# Nanobody variants against an Hpt protein

The target is an Hpt protein from Nitratidesulfovibrio.

Target sequence: MSQPPLPPVFDIDGVLHRLQGDREFLTLLLDTFLPDFADRLTKMQVALGEGRLADLARLAHSLKGASATIGASRLHQRAAALDQACRDEDMATARLEWLGLLEDADLTREQIGAWLTANRT

Starting nanobody, numbered sequentially rather than by an antibody scheme: EVQLVESGGGLVQPGGSLTLSCAASGFTFFDFIHAWYRQAPGKKRELVAIIIPDGSNDYMKSVKGRFTISRDNAKNSVYLQMNSLRAEDTAVYYCAAANLMLREHYWGQGTLVTVSS

Predicted complex (target, then binder):
Amino acid sequence: MSQPPLPPVFDIDGVLHRLQGDREFLTLLLDTFLPDFADRLTKMQVALGEGRLADLARLAHSLKGASATIGASRLHQRAAALDQACRDEDMATARLEWLGLLEDADLTREQIGAWLTANRT
Amino acid sequence: EVQLVESGGGLVQPGGSLTLSCAASGFTFFDFIHAWYRQAPGKKRELVAIIIPDGSNDYMKSVKGRFTISRDNAKNSVYLQMNSLRAEDTAVYYCAAANLMLREHYWGQGTLVTVSS
Repeated sequence: MSQPPLPPVFDIDGVLHRLQGDREFLTLLLDTFLPDFADRLTKMQVALGEGRLADLARLAHSLKGASATIGASRLHQRAAALDQACRDEDMATARLEWLGLLEDADLTREQIGAWLTANRT
Repeated sequence: EVQLVESGGGLVQPGGSLTLSCAASGFTFFDFIHAWYRQAPGKKRELVAIIIPDGSNDYMKSVKGRFTISRDNAKNSVYLQMNSLRAEDTAVYYCAAANLMLREHYWGQGTLVTVSS
């Protein structure tokens, strides 16, 4: 039995449609989000590598909220799963969710960058 | 029921300051982006400032350095501190809240700011 498809990595045009075409709001939102994104990922990588699961849970929870902010549903889902794995003290699951989160985060960053380049002028 | 209620508008001289407040109820305040918009007579509504749940914020160029947005999660409130006001800042100011994953987007009714000598 096939699994249901994962949500899109980041449906940025769908978000714009929900904002009724408010490109100015979306541009400012994405510009506000993007600079802290790499720093968050670096902190999460360090916390995982040092086995600090409580800290990683807190960082994952923060990323979960930030992802919901911009409508990045797949990144939100990955951050939620990592948060839960850390709270369960399940290191094996936490490492797997981190790898998936990192891949989705790279794709999300690329999509945001491309959209901003195309939509700033 | 969801409510966003702006207050603090009024008449102020050029160069003056004013603080707008937006009291929110009926939704989980912490999980929402908040923004201020304004609409001058005969013009389209324009974005002024945005603040996201972690407190990160930004401004449109016309107000950057003069306006400060902030949030108080304990009071479910968002503020706009407006300094060095100019005649072109005259507008009805609207508070907005959004959660783009939940597809929720709310507006207040507005508060009038008039900058006039």

All structures and changes in binding described here come from computation, not from measurement.

## 1. D54->F/M101->T

The starting nanobody is the first reference, meaning the best design so far. Its D54 (CDR2) forms a salt bridge with target R40 near the like-charged target D36. Its M101 (CDR3) rests on target A68 and H76, with a backbone hydrogen bond to A68.

With both mutated, predicted affinity falls, and the reference stays. The variant has no reliable pose, so the loss cannot be traced to either mutation.

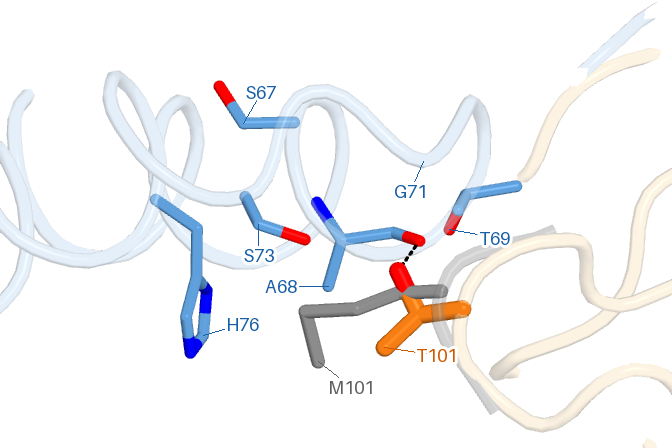
M101->T beside target S67, A68, T69, G71, S73 and H76, with the old side chain gray, the new one orange and target residues blue. Only one of the repeated predictions is pictured each time, with dashes for its possible hydrogen bonds; a bond that most other predictions lack is treated as absent in the text.

## 2. L100->Y

Binder L100 (CDR3) nestles among target V15, L19 and I70, and its backbone hydrogen-bonds to target R18.

Computed binding goes down sharply, so leucine stays. The variant cannot be placed on the target with confidence. Tyrosine is probably too bulky, and its hydroxyl too polar, for this aliphatic patch.

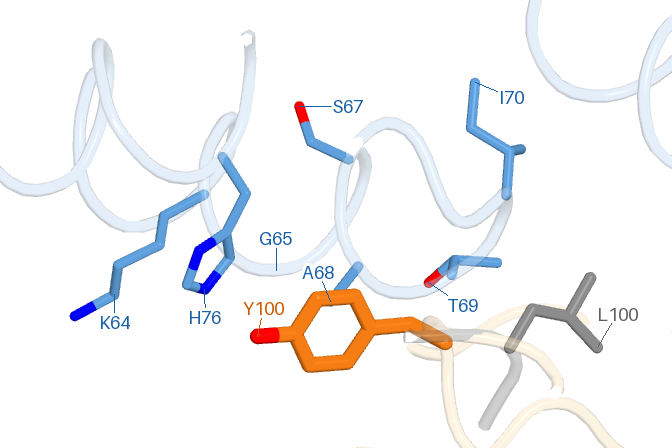
L100->Y laid onto the reference pose, with target K64, G65, S67, A68, T69, I70 and H76.

## 3. P53->T/D58->R

In the binder's CDR2, P53 lies against target T69 and D58 against target L28.

The pair is predicted to bind better and becomes the reference. T53 only grazes target R40 and T69, whereas R58 stretches along target L28, D31 and T32 and hydrogen-bonds to the D31 backbone. Binder M60 also gains contact with L28. A long, positive side chain plausibly suits the surroundings of D31 better than aspartate, though this step does not separate the mutations.

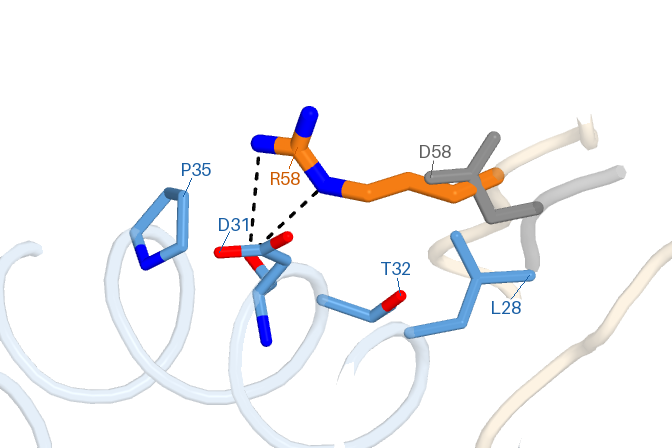
D58->R with target L28, D31, T32 and P35.

## 4. H34->M

Binder H34, in CDR1, has no lasting contact with the target.

The predicted effect is negative, and the mutation is set aside. Methionine makes no stable contact either. Binder I33 gains target F25 while binder L100 loses target T69, but these shifts do not clearly explain the result.

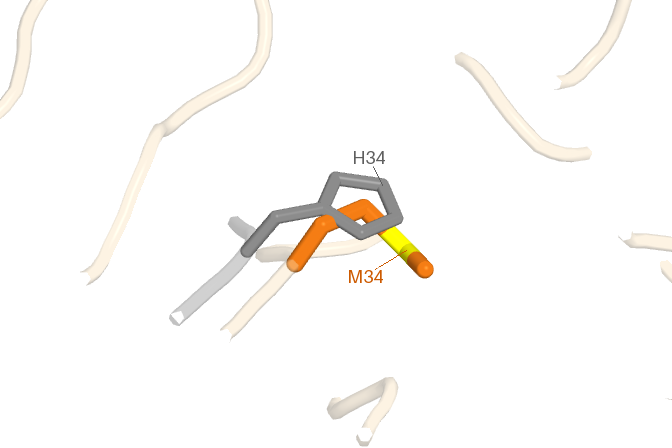
H34->M, with no target residue near enough to draw.

## 5. I50->A/M101->H

Binder I50 (CDR2) sits on a hydrophobic patch of target F25, L28 and L29. Binder M101 touches target A68, S73 and H76.

Predicted affinity falls steeply, and neither mutation is kept. No dependable pose emerges. Alanine would leave much of the patch uncovered, and histidine may fit less well than flexible methionine; either could be responsible.

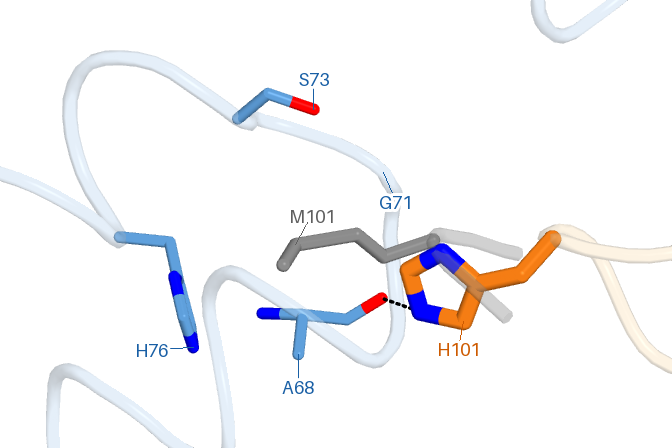
M101->H with target A68, G71, S73 and H76.

## 6. I50->T/N57->D

Binder I50 covers target F25, L28 and L29, while N57, also in CDR2, just brushes target T32.

This variant is predicted to bind far worse and is dropped. Its placement is uncertain. A smaller, polar threonine on a hydrophobic surface is a likely cause, although the new charge at 57 may contribute.

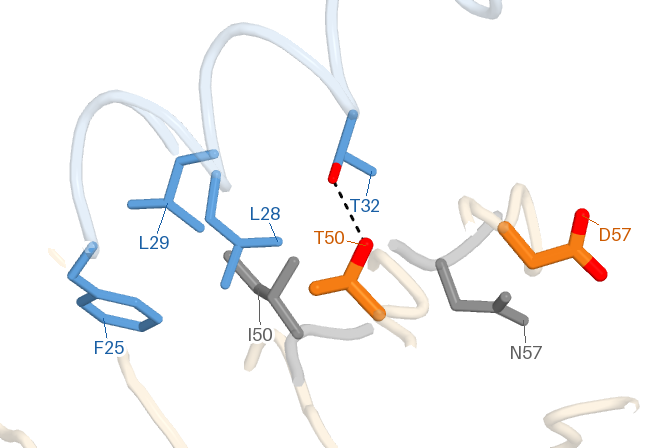
I50->T/N57->D with target F25, L28, L29 and T32.

## 7. I33->T

In the reference, I33 (CDR1) leans on target L29 and T69.

The predicted effect is strongly negative, so isoleucine remains. There is no trustworthy pose to inspect, but I33 shares target L29 with binder I50, and a shorter side chain bearing a hydroxyl probably weakens that nonpolar cluster.

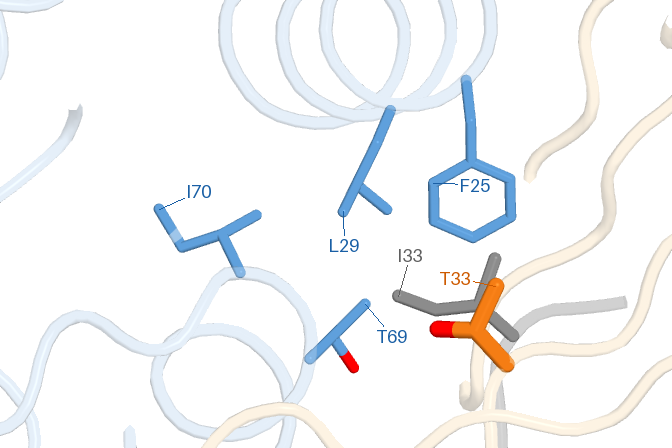
I33->T with target F25, L29, T69 and I70.

## 8. R58->N/R103->L

Binder R58 spans target L28, D31 and T32. Binder R103 (CDR3) lies against target R18, although both are positive.

Computed binding is essentially unchanged, and the reference keeps both arginines. N58 reaches only L28. L103 still touches R18, but binder L100 loses its hydrogen bond to R18 and its packing with target T69. Relief of charge repulsion may offset the lost contacts, or both mutations may matter little.

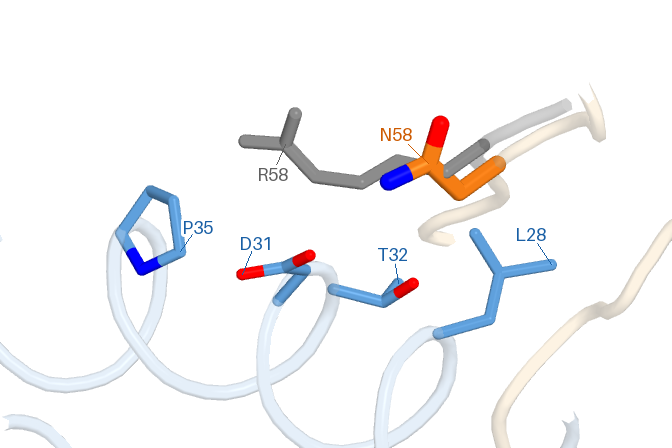
R58->N with target L28, D31, T32 and P35.

## 9. N57->T

Binder N57 makes only glancing contact with target T32.

Predicted affinity falls, and asparagine is retained. T57 has no persistent target contact. Elsewhere, binder I50 loses target L29, and binder D54 parts from target R40 and D36. Binder I33 gains target F25, and binder I52 and T53 engage target T69. Branched threonine may reshape CDR2, but these mixed changes leave the cause unclear.

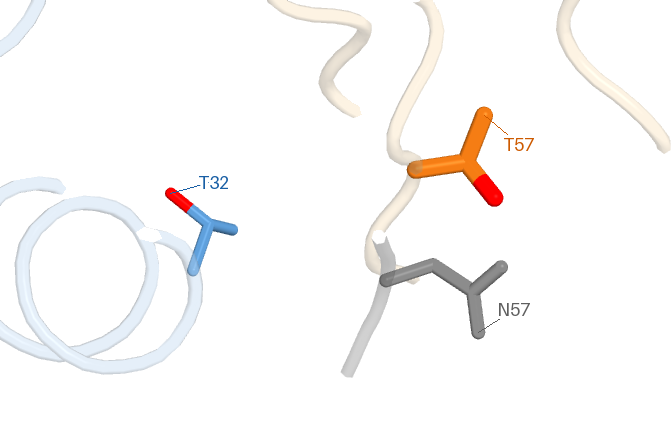
N57->T with target T32.

## 10. I50->V

This mutation trims one carbon from binder I50, which contacts target F25, L28 and L29.

Computed binding goes down by a wide margin, leaving the reference in place. V50 keeps F25 and L28 but no longer reaches L29. Among other shifts, binder framework residues Y37 and L47 lose target F25 and E24, respectively. The patch seems to need the full reach of isoleucine, consistent with the alanine and threonine variants.

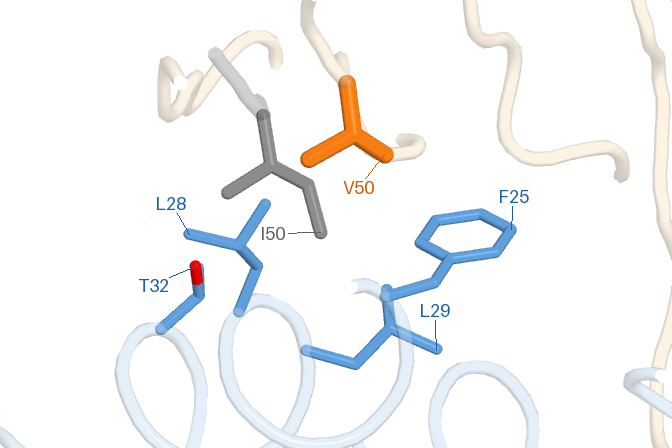
I50->V with target F25, L28, L29 and T32.

## 11. F30->S/L102->S

Neither binder F30 (CDR1) nor L102 (CDR3) touches the target consistently.

Predicted affinity rises, making this variant the reference. The serines also stay off the target. Binder I33 gains target F25 and binder I52 and T53 engage target T69, while binder L100 loses T69 and D54 loses its salt bridge. The same gains appear in the unfavorable steps 9 and 10, so they do not explain the rise. Shedding unused hydrophobic bulk may help the loops settle.

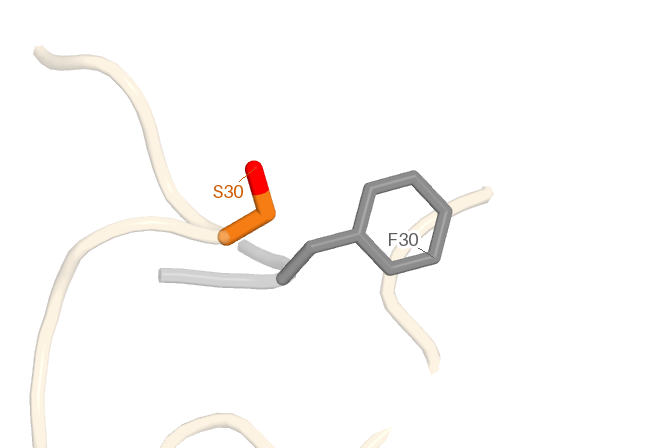
F30->S, with no target residue close enough to show.

## 12. H34->M

Binder H34 still lacks a stable target contact in the reference, which now carries S30 and S102.

Computed binding goes up, and M34 is carried forward. Methionine does not engage the target, and the other contacts are unchanged, so they offer no explanation. Since the same mutation is unfavorable in step 4, its effect may depend on the surrounding loops.

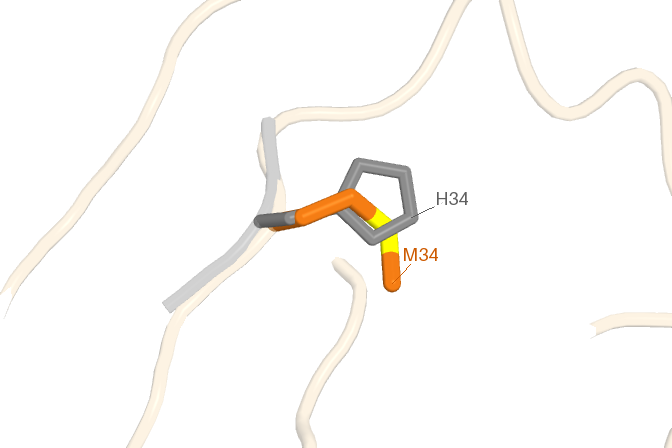
H34->M, with no target residue within drawing range.

## 13. L100->Y/R103->L

Binder L100 now touches target L19 and I70 and hydrogen-bonds through its backbone to target R18, which binder R103 also contacts.

The variant is predicted to bind much worse and is discarded. Its pose is unresolved. Tyrosine is the likelier cause, since it does similar damage alone in step 2, whereas L103 appears in the neutral step 8.

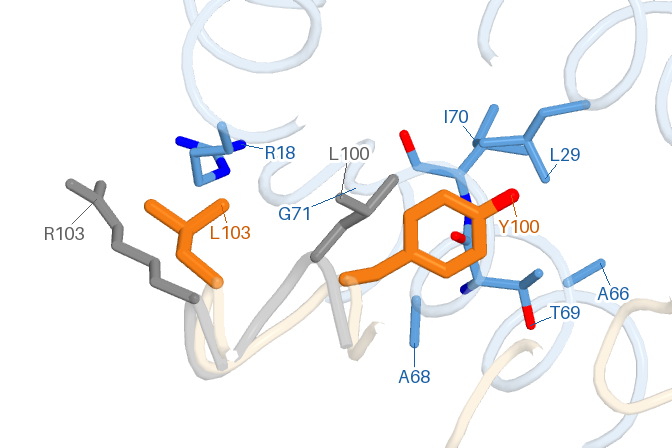
L100->Y/R103->L laid onto the reference pose, with target R18, L29, A66, A68, T69, I70 and G71.

## 14. I50->Y/L100->Y

Binder I50 meets target F25, L28 and L29, and binder L100 meets target L19 and I70.

Predicted affinity falls heavily, and the reference stands. No convincing pose is found. Y100 could account for the loss alone, so this step says little about tyrosine at 50, beyond its failure to compensate.

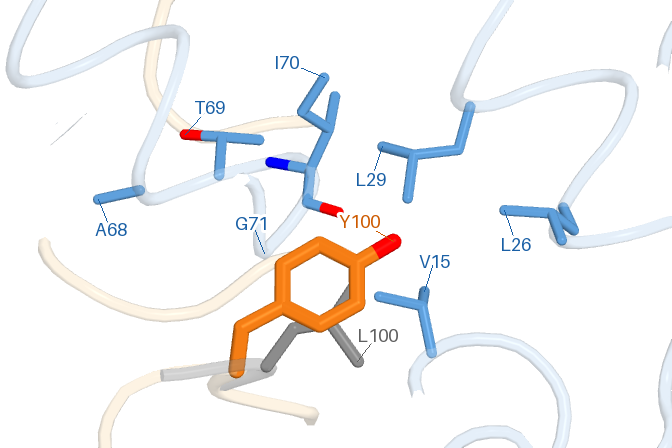
L100->Y laid onto the reference pose, with target V15, L26, L29, A68, T69, I70 and G71.

## 15. T53->P

Binder T53 hydrogen-bonds to target T69. The mutation restores the starting proline.

The predicted effect is positive, and the variant becomes the reference. P53 only skims T69. Binder H105 gains a hydrogen bond to the backbone of target R18, while binder Y37 loses target F25. Proline may stiffen CDR2 enough to outweigh the lost hydrogen bond. This also suggests that R58 drives the gain in step 3, although the background differs.

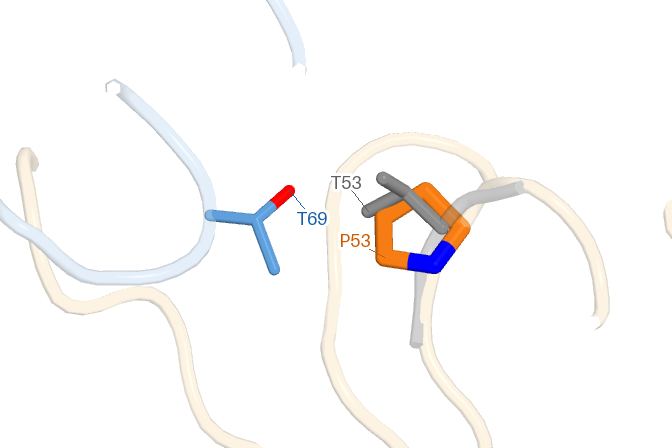
T53->P with target T69.

## 16. I52->Q/R58->M

In CDR2, binder I52 rests on target T32 and T69. Binder R58 touches target L28 and T32 and hydrogen-bonds to the backbone of target D31.

Computed binding goes down greatly, so neither mutation is adopted. Q52 contacts target L29, T32 and T69 and hydrogen-bonds to T32, and binder D54 regains its salt bridge with target R40. M58 lies along L28, D31 and T32 without the hydrogen bond. Burying a polar amide beside L29, losing arginine's charge and hydrogen bond, or both may cost more than the added contacts return.

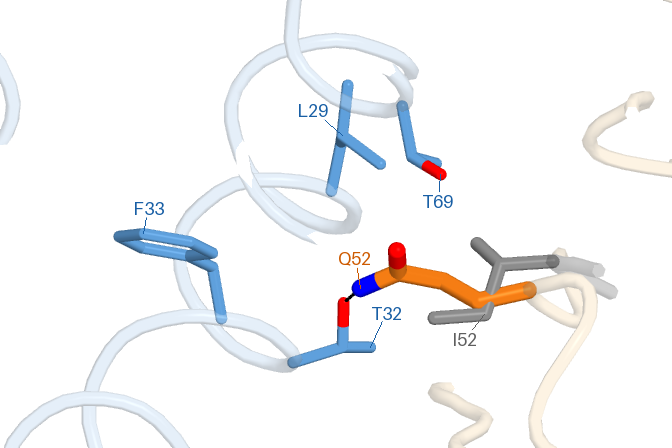
I52->Q with target L29, T32, F33 and T69.

## The best design and what the target wants

The design from step 15 ranks highest. It differs from the start by F30->S/H34->M/D58->R/L102->S and is predicted to bind far better, with a confidently modelled interface.

Final sequence: EVQLVESGGGLVQPGGSLTLSCAASGFTFSDFIMAWYRQAPGKKRELVAIIIPDGSNRYMKSVKGRFTISRDNAKNSVYLQMNSLRAEDTAVYYCAAANLMSREHYWGQGTLVTVSS

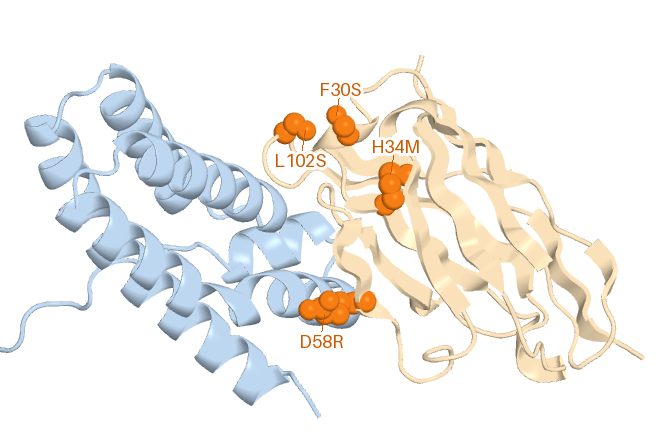
The whole final complex, with the target pale blue, the binder pale orange and side chains that differ from the start as orange spheres.

The predictions favor closely fitted aliphatic side chains on the target's helices. Binder I33, L47 and I50 together cover target F25, L28 and L29, while binder L100 occupies the patch at target V15, L19 and I70. Single mutations support isoleucine at 33 and 50 and leucine at 100. Support for binder I52, on target T32 and T69, and binder M101, near target A68 and H76, comes only from paired mutations.

Around this core, the predictions favor proline at binder position 53, asparagine at 57 and probably arginine at 58, beside target D31. Binder Y37 and H105 add hydrogen bonds to target D22 and R18, respectively. Away from the interface, serines at 30 and 102 are favored as a pair, and methionine at 34 only in their presence.

The changes to avoid, by these predictions, are smaller or polar residues at 33 and 50, tyrosine at 100, and glutamine at 52 combined with methionine at 58, even though that pair adds contacts.